Target, a TfoX N-terminal domain-containing protein from Micrococcales: MGILEREIRDRAIDSLAEMPRLDVRPIFSGFGFYDDGLLVAAAWDGAFQLRYLEDGHWKYRPVDPATLDDPVALVGLVRERGAQLARDPAARRRR

Starting antibody Fv: VH: QVQLVESGGGLVKPGGSLRLSCAASGFTISEYFMTWIRQAPGQGLEWVSYINKNRGNTYYADSVKGRFTISRDNAKNSLFLQMNSLRVEDTAVYYCARVDPEIGLDVWGQGTTVTVSS VL: DIQMTQSPSSLSASVGDRVTITCRASQSIYTLLNWYQQKPGKAPKLLIYAASTLQSGVPSRFSGSGSGTDFTLTISSLQPEDFATYYCQQIDGSGTTTFGQGTRLEIK

A model of the two together, with the target as the first chain:
Amino acid sequence: MGILEREIRDRAIDSLAEMPRLDVRPIFSGFGFYDDGLLVAAAWDGAFQLRYLEDGHWKYRPVDPATLDDPVALVGLVRERGAQLARDPAARRRR
Amino acid sequence: QVQLVESGGGLVKPGGSLRLSCAASGFTISEYFMTWIRQAPGQGLEWVSYINKNRGNTYYADSVKGRFTISRDNAKNSLFLQMNSLRVEDTAVYYCARVDPEIGLDVWGQGTTVTVSS
Amino acid sequence: DIQMTQSPSSLSASVGDRVTITCRASQSIYTLLNWYQQKPGKAPKLLIYAASTLQSGVPSRFSGSGSGTDFTLTISSLQPEDFATYYCQQIDGSGTTTFGQGTRLEIK
Repeated sequence: MGILEREIRDRAIDSLAEMPRLDVRPIFSGFGFYDDGLLVAAAWDGAFQLRYLEDGHWKYRPVDPATLDDPVALVGLVRERGAQLARDPAARRRR
Repeated sequence: QVQLVESGGGLVKPGGSLRLSCAASGFTISEYFMTWIRQAPGQGLEWVSYINKNRGNTYYADSVKGRFTISRDNAKNSLFLQMNSLRVEDTAVYYCARVDPEIGLDVWGQGTTVTVSS
Repeated sequence: DIQMTQSPSSLSASVGDRVTITCRASQSIYTLLNWYQQKPGKAPKLLIYAASTLQSGVPSRFSGSGSGTDFTLTISSLQPEDFATYYCQQIDGSGTTTFGQGTRLEIK
């Protein structure tokens, strides 16, 4: 894990302070953000990235850096990721 | 079907060079970190190198720093390992693998054999 | 570099036995530890990730436990296809990743 990923993690934690079940854990070369046990985002590869399941494949898409410091915007995006993944039967299955 | 296939192994003399390739199918390597792992005859697994999914950061085991270069070509969906100044102790089966940030090395190729001998 | 030490280096067991293999990290790696199985002439196969999570398609007789520095792989009732070499791997990152030296599981 690099210094940049730790900085991104810390900025995201600040912006996401109102999410009480959000759990932050180390992952390979970064930090994973878990909403109710679901991996919904990561500080990974130089950005805060949202996690998607598209056509049976996991994808990560970076948020704009300005969004990382915007609590209203970031909470909204992360909650939407958690809600979409919780509704998707494929996301509840182990890989 | 998700698959990785290594190629480019062979017999080479000490001090020589060899370039390994790893072709991916069934997924897009630009979405993943990619790594090389090697296994000398009768020995355990040794991590060699990985590359992140963006342009930038590469990482190497001390035993290969300065001699090996990992690279990728996302348009060809392929990973490479350029091996220079080869030594007898570099003799191994070389595997490429995909790195998922949560899971780790979830997809491996079948390996390509490099033999360094006088 | 984080050193990974497996124990035992080799082990003989019978079908039906309960088998335990351990892995120790030289510093805390939280739960960032994977277990792999490798049969002769084959690529390694991921069994367990995040210390205790079973990979898809892996039989439930395999389980993992631990966090921090001490980790355990358990096979609850050994089957003929489980004779192989097992590796742990730390995936903490910090620019490197390392494997344990392996544990060879042989039929008694």

The site spanned the target's hydrophobic P26, I27 and F28, the adjoining S29, and a strand surface carrying Y34, L39, W44 and Y60, with the charged D45 and K59 alongside. The VH loops supplied most of the starting interface, while VL CDR-L1 rested on target P26 and I27. Residues are numbered sequentially along each chain, not by an antibody scheme.

Every structure and outcome here is a model's prediction, plausible but never checked by measurement. Each variant was built on, and compared with, the incumbent, the best design up to that point.

## Variant 1: CDR-H3

Binding by the VH P101L variant was predicted to trail far behind that of the starting design. The proline had nestled against target I27, W44 and Y60, with a main-chain hydrogen bond to target F28. With leucine, the model could not place the antibody reliably. Losing the ring's restraint may have unsettled the loop in this background.

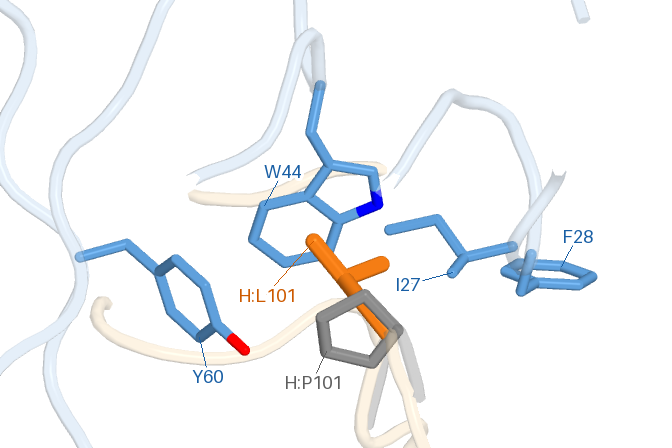
VH P101L laid onto the earlier design's pose, with the old side chain gray, the new one orange, and target I27, F28, W44 and Y60 blue. Only one of the repeated predictions is pictured each time, with dashes for its possible hydrogen bonds; the text goes by what most predictions agree on, which may be fewer bonds.

## Variant 2: CDR-H2

The binder was altered by VH N52D, and its predicted grip stayed about as it was. The asparagine's hydrogen bond to target D45 gave way to two neighboring negative charges. New links, from VH Y32 to the target W58 backbone and from VH R55 to target E5, may have offset the repulsion. The incumbent stayed.

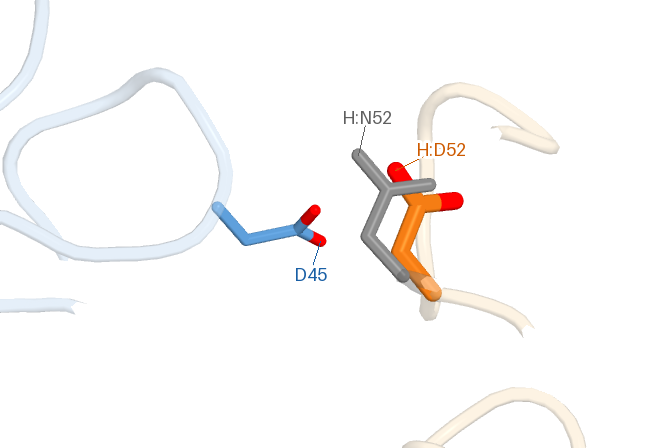
VH N52D beside target D45.

## Variant 3: CDR-H3, L1 and L3

When VH E102Y and VL L32W/I91W were introduced, predicted binding weakened. VH E102 had hydrogen-bonded to target Y34 and leaned on L39, VL L32 had covered target P26 and I27, and VL I91 had grazed target I27 to S29. No dependable pose emerged. Three large aromatics may have crowded the interface, but none was tested alone.

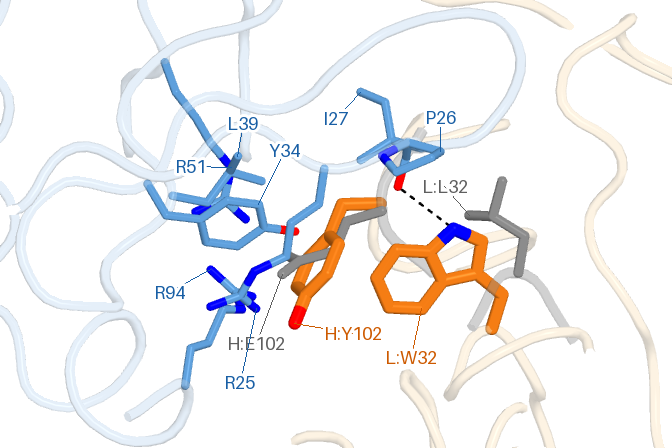
VH E102Y and VL L32W with target residues including P26, I27, Y34 and L39.

## Variant 4: CDR-H1, H3 and L3

The model suggested that VH G26S/D100G with VL D92N left affinity far lower than before, and the docking became uncertain. VH G26 had only brushed target H57, VL D92 had skimmed target M1, I27 and S29, and VH D100 had no lasting partner. Such faint contacts did not explain the drop; altered loop shape was a possibility.

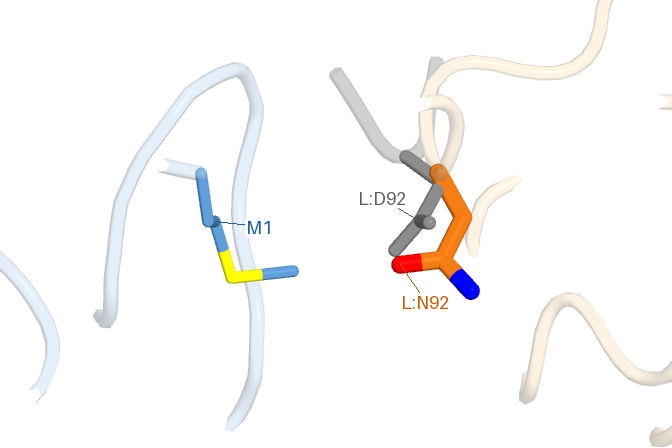
VL D92N near target M1, laid onto the earlier design's pose.

## Variant 5: CDR-H1, H3 and L2

VH Y32L/P101L with VL L54N probably impaired binding severely, in the model's estimate. VH Y32 had lightly met target W58, and VL L54 had no regular contact. The complex was again poorly defined. Since VH P101L had done comparable damage alone, little could be learned about its companions.

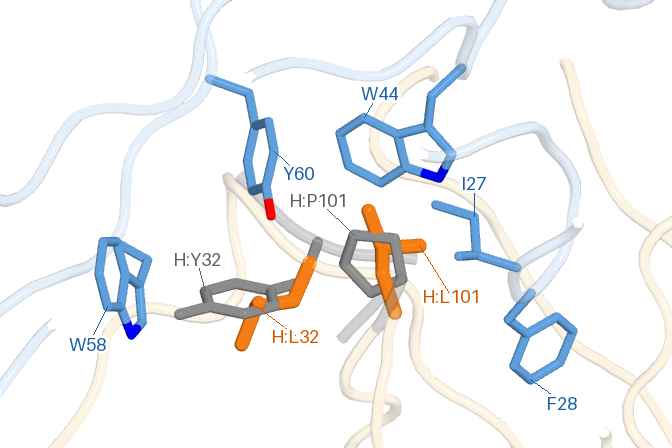
VH Y32L/P101L with target I27, F28, W44, W58 and Y60.

## Variant 6: CDR-L1

Binding by the VL L32P variant was predicted to fall short of the incumbent's. Leucine had lain against target P26 and I27, whereas the proline variant found no trustworthy placement. Proline is shorter and constrains the backbone, which may have suited this version of the loop poorly.

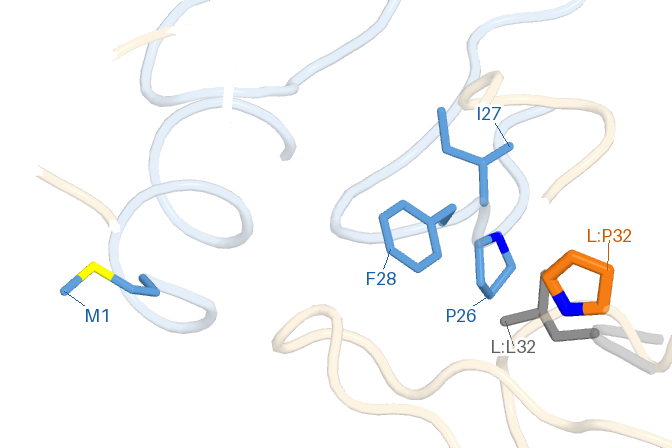
VL L32P with target M1, P26, I27 and F28.

## Variant 7: CDR-H3 and L1

The binder received VH D100Y/P101L and VL Y30L, and its modelled grip loosened sharply. VL Y30 had rested on target P26, while VH D100 had no consistent contact. The pose was too uncertain to read, and neither companion swap rescued VH P101L. The starting design remained the incumbent.

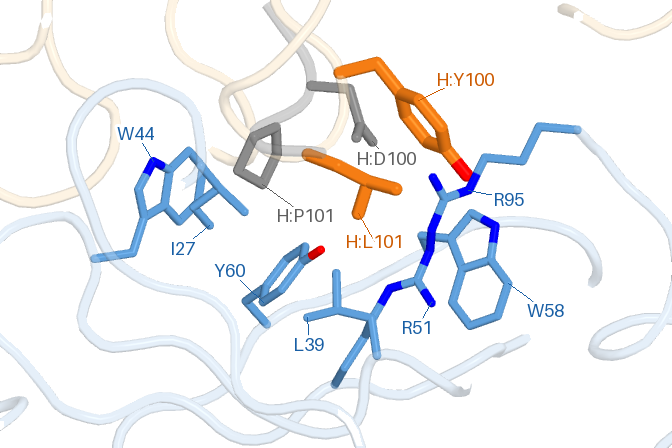
VH D100Y/P101L laid onto the earlier design's pose, with target residues including I27, W44, R51 and Y60.

## Variant 8: CDR-H2, H3 and L1

When VH N52D/P101L and VL T31F were introduced together, predicted binding improved, and this variant became the incumbent. In a shifted pose, VH L101 settled among target I27, F28, W44 and Y60, a greasy patch well suited to leucine. VH D52 hydrogen-bonded to target S29 and W44, though it remained near the like-charged D45. VL F31 reached target Y34, where threonine had made no stable contact. VH E31 gained a salt bridge to target K59, while VL Y30 and L32 left target P26.

Alone, VH N52D had been neutral and VH P101L damaging, and VL T31F was never isolated. The gain could be credited only to the combination.

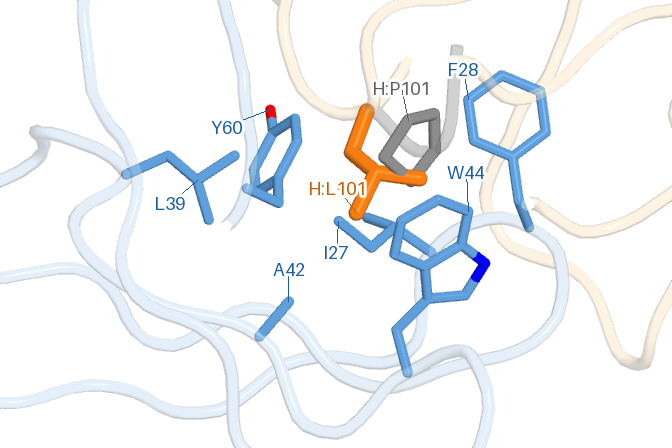
VH P101L among target I27, F28, L39, A42, W44 and Y60.

## Variant 9: CDR-H1 and H3

The model suggested that VH F27Y/F33V/I103R left affinity about where it was, so the swaps were not kept. VH Y27 still just grazed target H57, and the smaller VH V33 kept target W44 but lost F28. VH R103 stayed on target W58 and hydrogen-bonded to the A90 backbone, but approached the positive target R51, which lost its salt bridge to VH D100. Gains and losses may have cancelled.

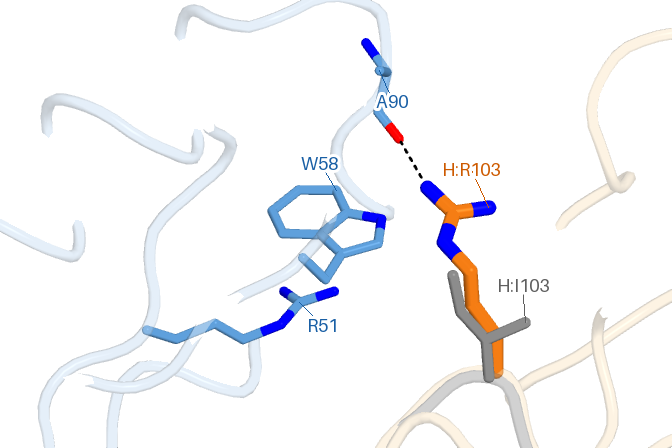
VH I103R with target R51, W58 and A90.

## Variant 10: CDR-H3, L1 and L2

VH L101I with VL L32R/T53Y probably impaired binding badly, according to the model. The pose moved. VH I101 kept target I27, W44 and Y60, but met F28 through a main-chain hydrogen bond instead of packing. VL R32 traded target I27 for P26, and VL position 53 remained marginal. The bonds from VH E31 to target K59 and VH D52 to target S29 disappeared. A charge beside the hydrophobic loop or isoleucine's different branching could have been responsible.

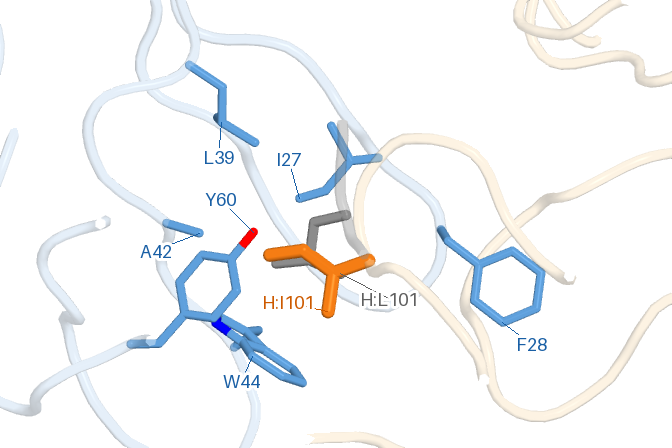
VH L101I among target I27, F28, L39, A42, W44 and Y60.

## Variant 11: CDR-H1, H2 and H3

Binding by the VH F33W/D52R/I103M variant was predicted to lag far behind the incumbent's, with no settled pose. VH F33 had lain on target F28 and W44, VH D52 had bonded to target S29 and W44, and VH I103 had touched target W58. Arginine might have complemented target D45, but enlarging both residues beside target W44 may have outweighed that.

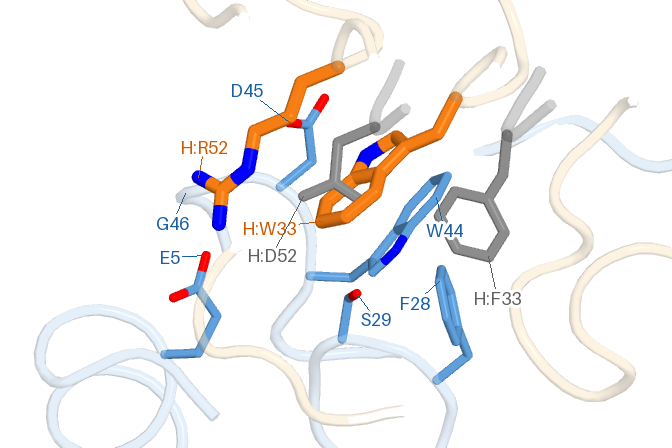
VH F33W/D52R with target residues including F28, S29, W44 and D45.

## Variant 12: CDR-H1

The binder was changed by VH E31G alone, and its predicted grip slackened greatly. The glutamate had formed salt bridges with target K59 and R61; with glycine, no clear arrangement was found. This pose probably relied on an acid facing that basic patch, although glycine's flexibility could also have hurt.

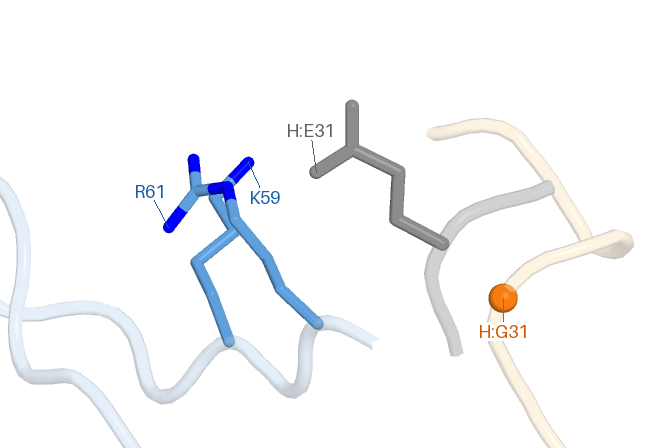
VH E31G with target K59 and R61.

## Variant 13: CDR-H2

When VH N54F was introduced, predicted binding weakened steeply and the placement became unreliable. VH N54 had hydrogen-bonded to target D45 through its backbone, so the side chain's role was probably indirect. Asparagine readily adopts turn conformations that phenylalanine disfavors.

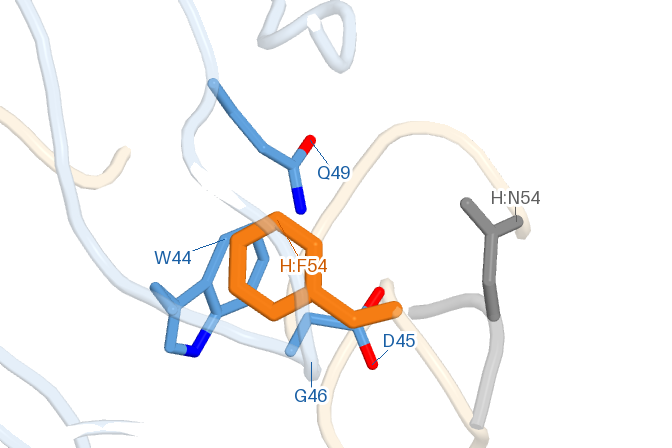
VH N54F laid onto the earlier design's pose, near target W44, D45, G46 and Q49.

## Variant 14: CDR-L1 and L3

The model suggested that VL Y30G/L32P/I91G left affinity higher than before, making this the new incumbent. VL G30 gave up the tyrosine's contact with target R25, and VL G91 lost the isoleucine's packing and main-chain bond to target F28. In the rearranged complex, however, VL P32 spanned target P26, I27 and F28, where leucine had reached only I27. VH L101 also formed main-chain hydrogen bonds with target F28 and S29.

The glycines may have made room for this fit, since VL L32P alone had hurt the starting design, but no swap was isolated here. The gain came despite losing the bonds from VH E31 to target K59 and VH D52 to target S29.

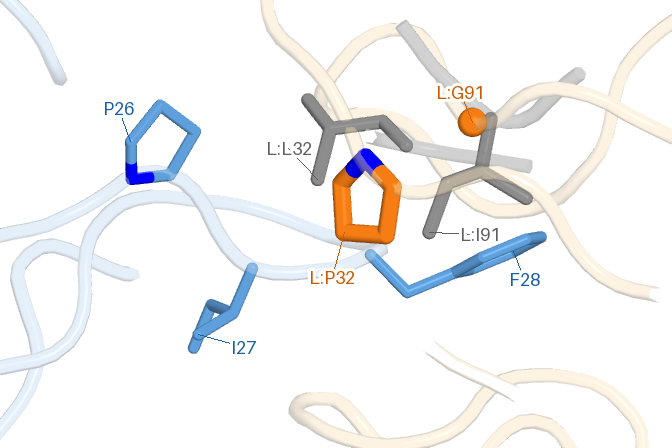
VL L32P/I91G with target P26, I27 and F28, the old binder laid onto the new pose.

## Variant 15: CDR-H1

VH S30D probably improved binding, by the model's account, and was carried forward. Serine had lacked a steady partner, whereas aspartate formed a salt bridge with target K59, and VH E31 gained packing against target Y60. The likely benefit was restoring an acidic partner to the lysine.

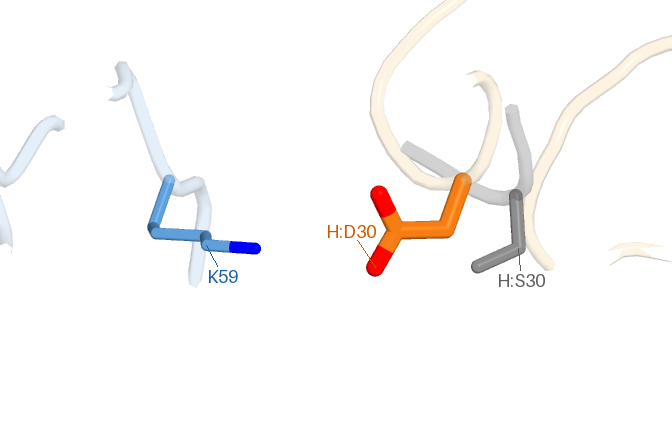
VH S30D beside target K59.

## Variant 16: CDR-H2 and H3

Binding by the VH N54Y/R55I/L105F variant was predicted to fall far below the incumbent's. VH Y54 lay against target D45, Q49 and P62 and bonded to the Y60 backbone, while VH F105 kept leucine's contact with target F28. However, VH I55 had no lasting contact, and both the arginine's salt bridge and the VH N54 backbone bond to target D45 vanished. Extra packing apparently could not replace those polar links.

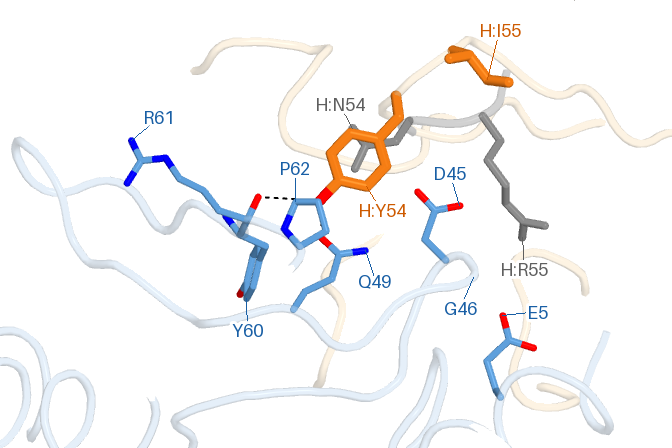
VH N54Y/R55I with target residues including D45, Q49, Y60 and P62.

## Variant 17: CDR-L1 and L3

The binder was altered by VL F31L/N34F/G93N, and its computed grip loosened considerably. VL L31 moved from target P26 and F31 to R25, Y34 and G37. VL F34 pressed on target F28, which asparagine had only brushed, and VL N93 lost glycine's main-chain bond to target G30. The pose shifted, recovering several VH contacts surrendered in variant 14. Added bulk near target F28 may have undone the closer fit.

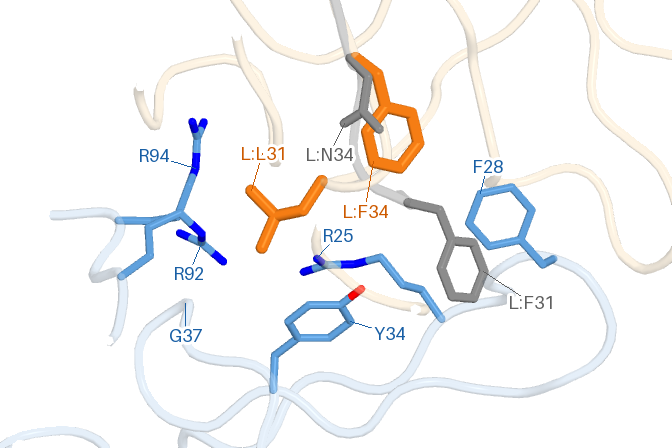
VL F31L/N34F with target residues including R25, F28, Y34 and G37, the old binder laid onto the new pose.

## Variant 18: CDR-H1

When VH D30P was introduced, predicted binding weakened greatly. Proline could not keep the salt bridge to target K59. VH E31 also lost its hold on target Y60, and VL P32 slipped off target P26, suggesting a disturbance beyond the missing charge. The incumbent stayed.

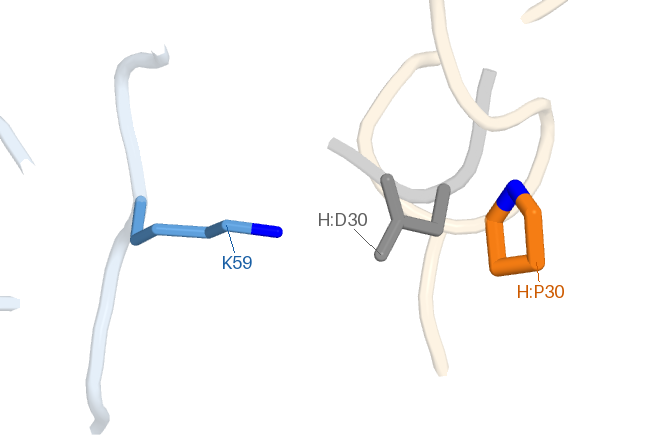
VH D30P beside target K59.

## The resulting design

The best design was variant 15, carrying VH S30D/N52D/P101L and VL Y30G/T31F/L32P/I91G. Its interface was modelled with confidence, and its predicted binding far exceeded that of the start.

Final sequence: VH: QVQLVESGGGLVKPGGSLRLSCAASGFTIDEYFMTWIRQAPGQGLEWVSYIDKNRGNTYYADSVKGRFTISRDNAKNSLFLQMNSLRVEDTAVYYCARVDLEIGLDVWGQGTTVTVSS VL: DIQMTQSPSSLSASVGDRVTITCRASQSIGFPLNWYQQKPGKAPKLLIYAASTLQSGVPSRFSGSGSGTDFTLTISSLQPEDFATYYCQQGDGSGTTTFGQGTRLEIK

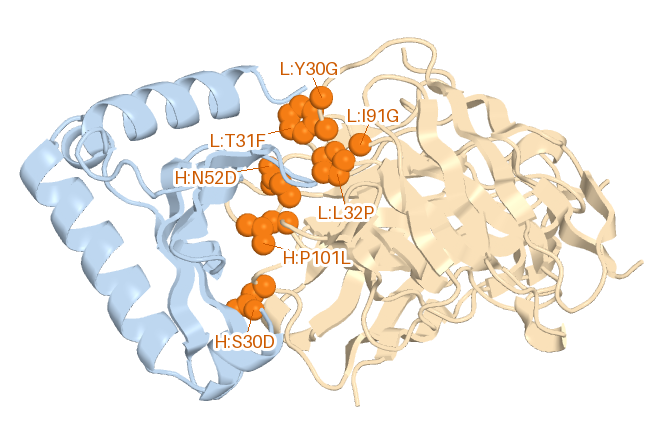
The whole final complex, with the target pale blue, the binder pale orange, and side chains that differ from the start as orange spheres.

## What this target wants

The predictions favored a hydrophobic center: leucine at VH 101 against target I27, W44 and Y60, with VH V99, VH L105 and VL P32 around target F28, and the aromatic VL F31 on target P26 and F31. Glycines at VL 30, 91 and 93 accompanied this fit, as did main-chain hydrogen bonds to target F28, S29 and G30. VH L101 and VL P32 helped only as parts of combinations and should be moved with their companions.

Around that center, the model favored polar partners. Acids at VH 30 and 31 faced target K59 and Y60, with VH D30 the only gain traced to a single swap. VH N54 and R55 held target D45, while VH K53 and E102 hydrogen-bonded to target Q49 and Y34.

The predictions argued against glycine at VH 31, proline at VH 30 and aromatics at VH 54. On weaker evidence from combined swaps, they also disfavored removing the VH 55 arginine and crowding target P26 to S29 with large or charged side chains.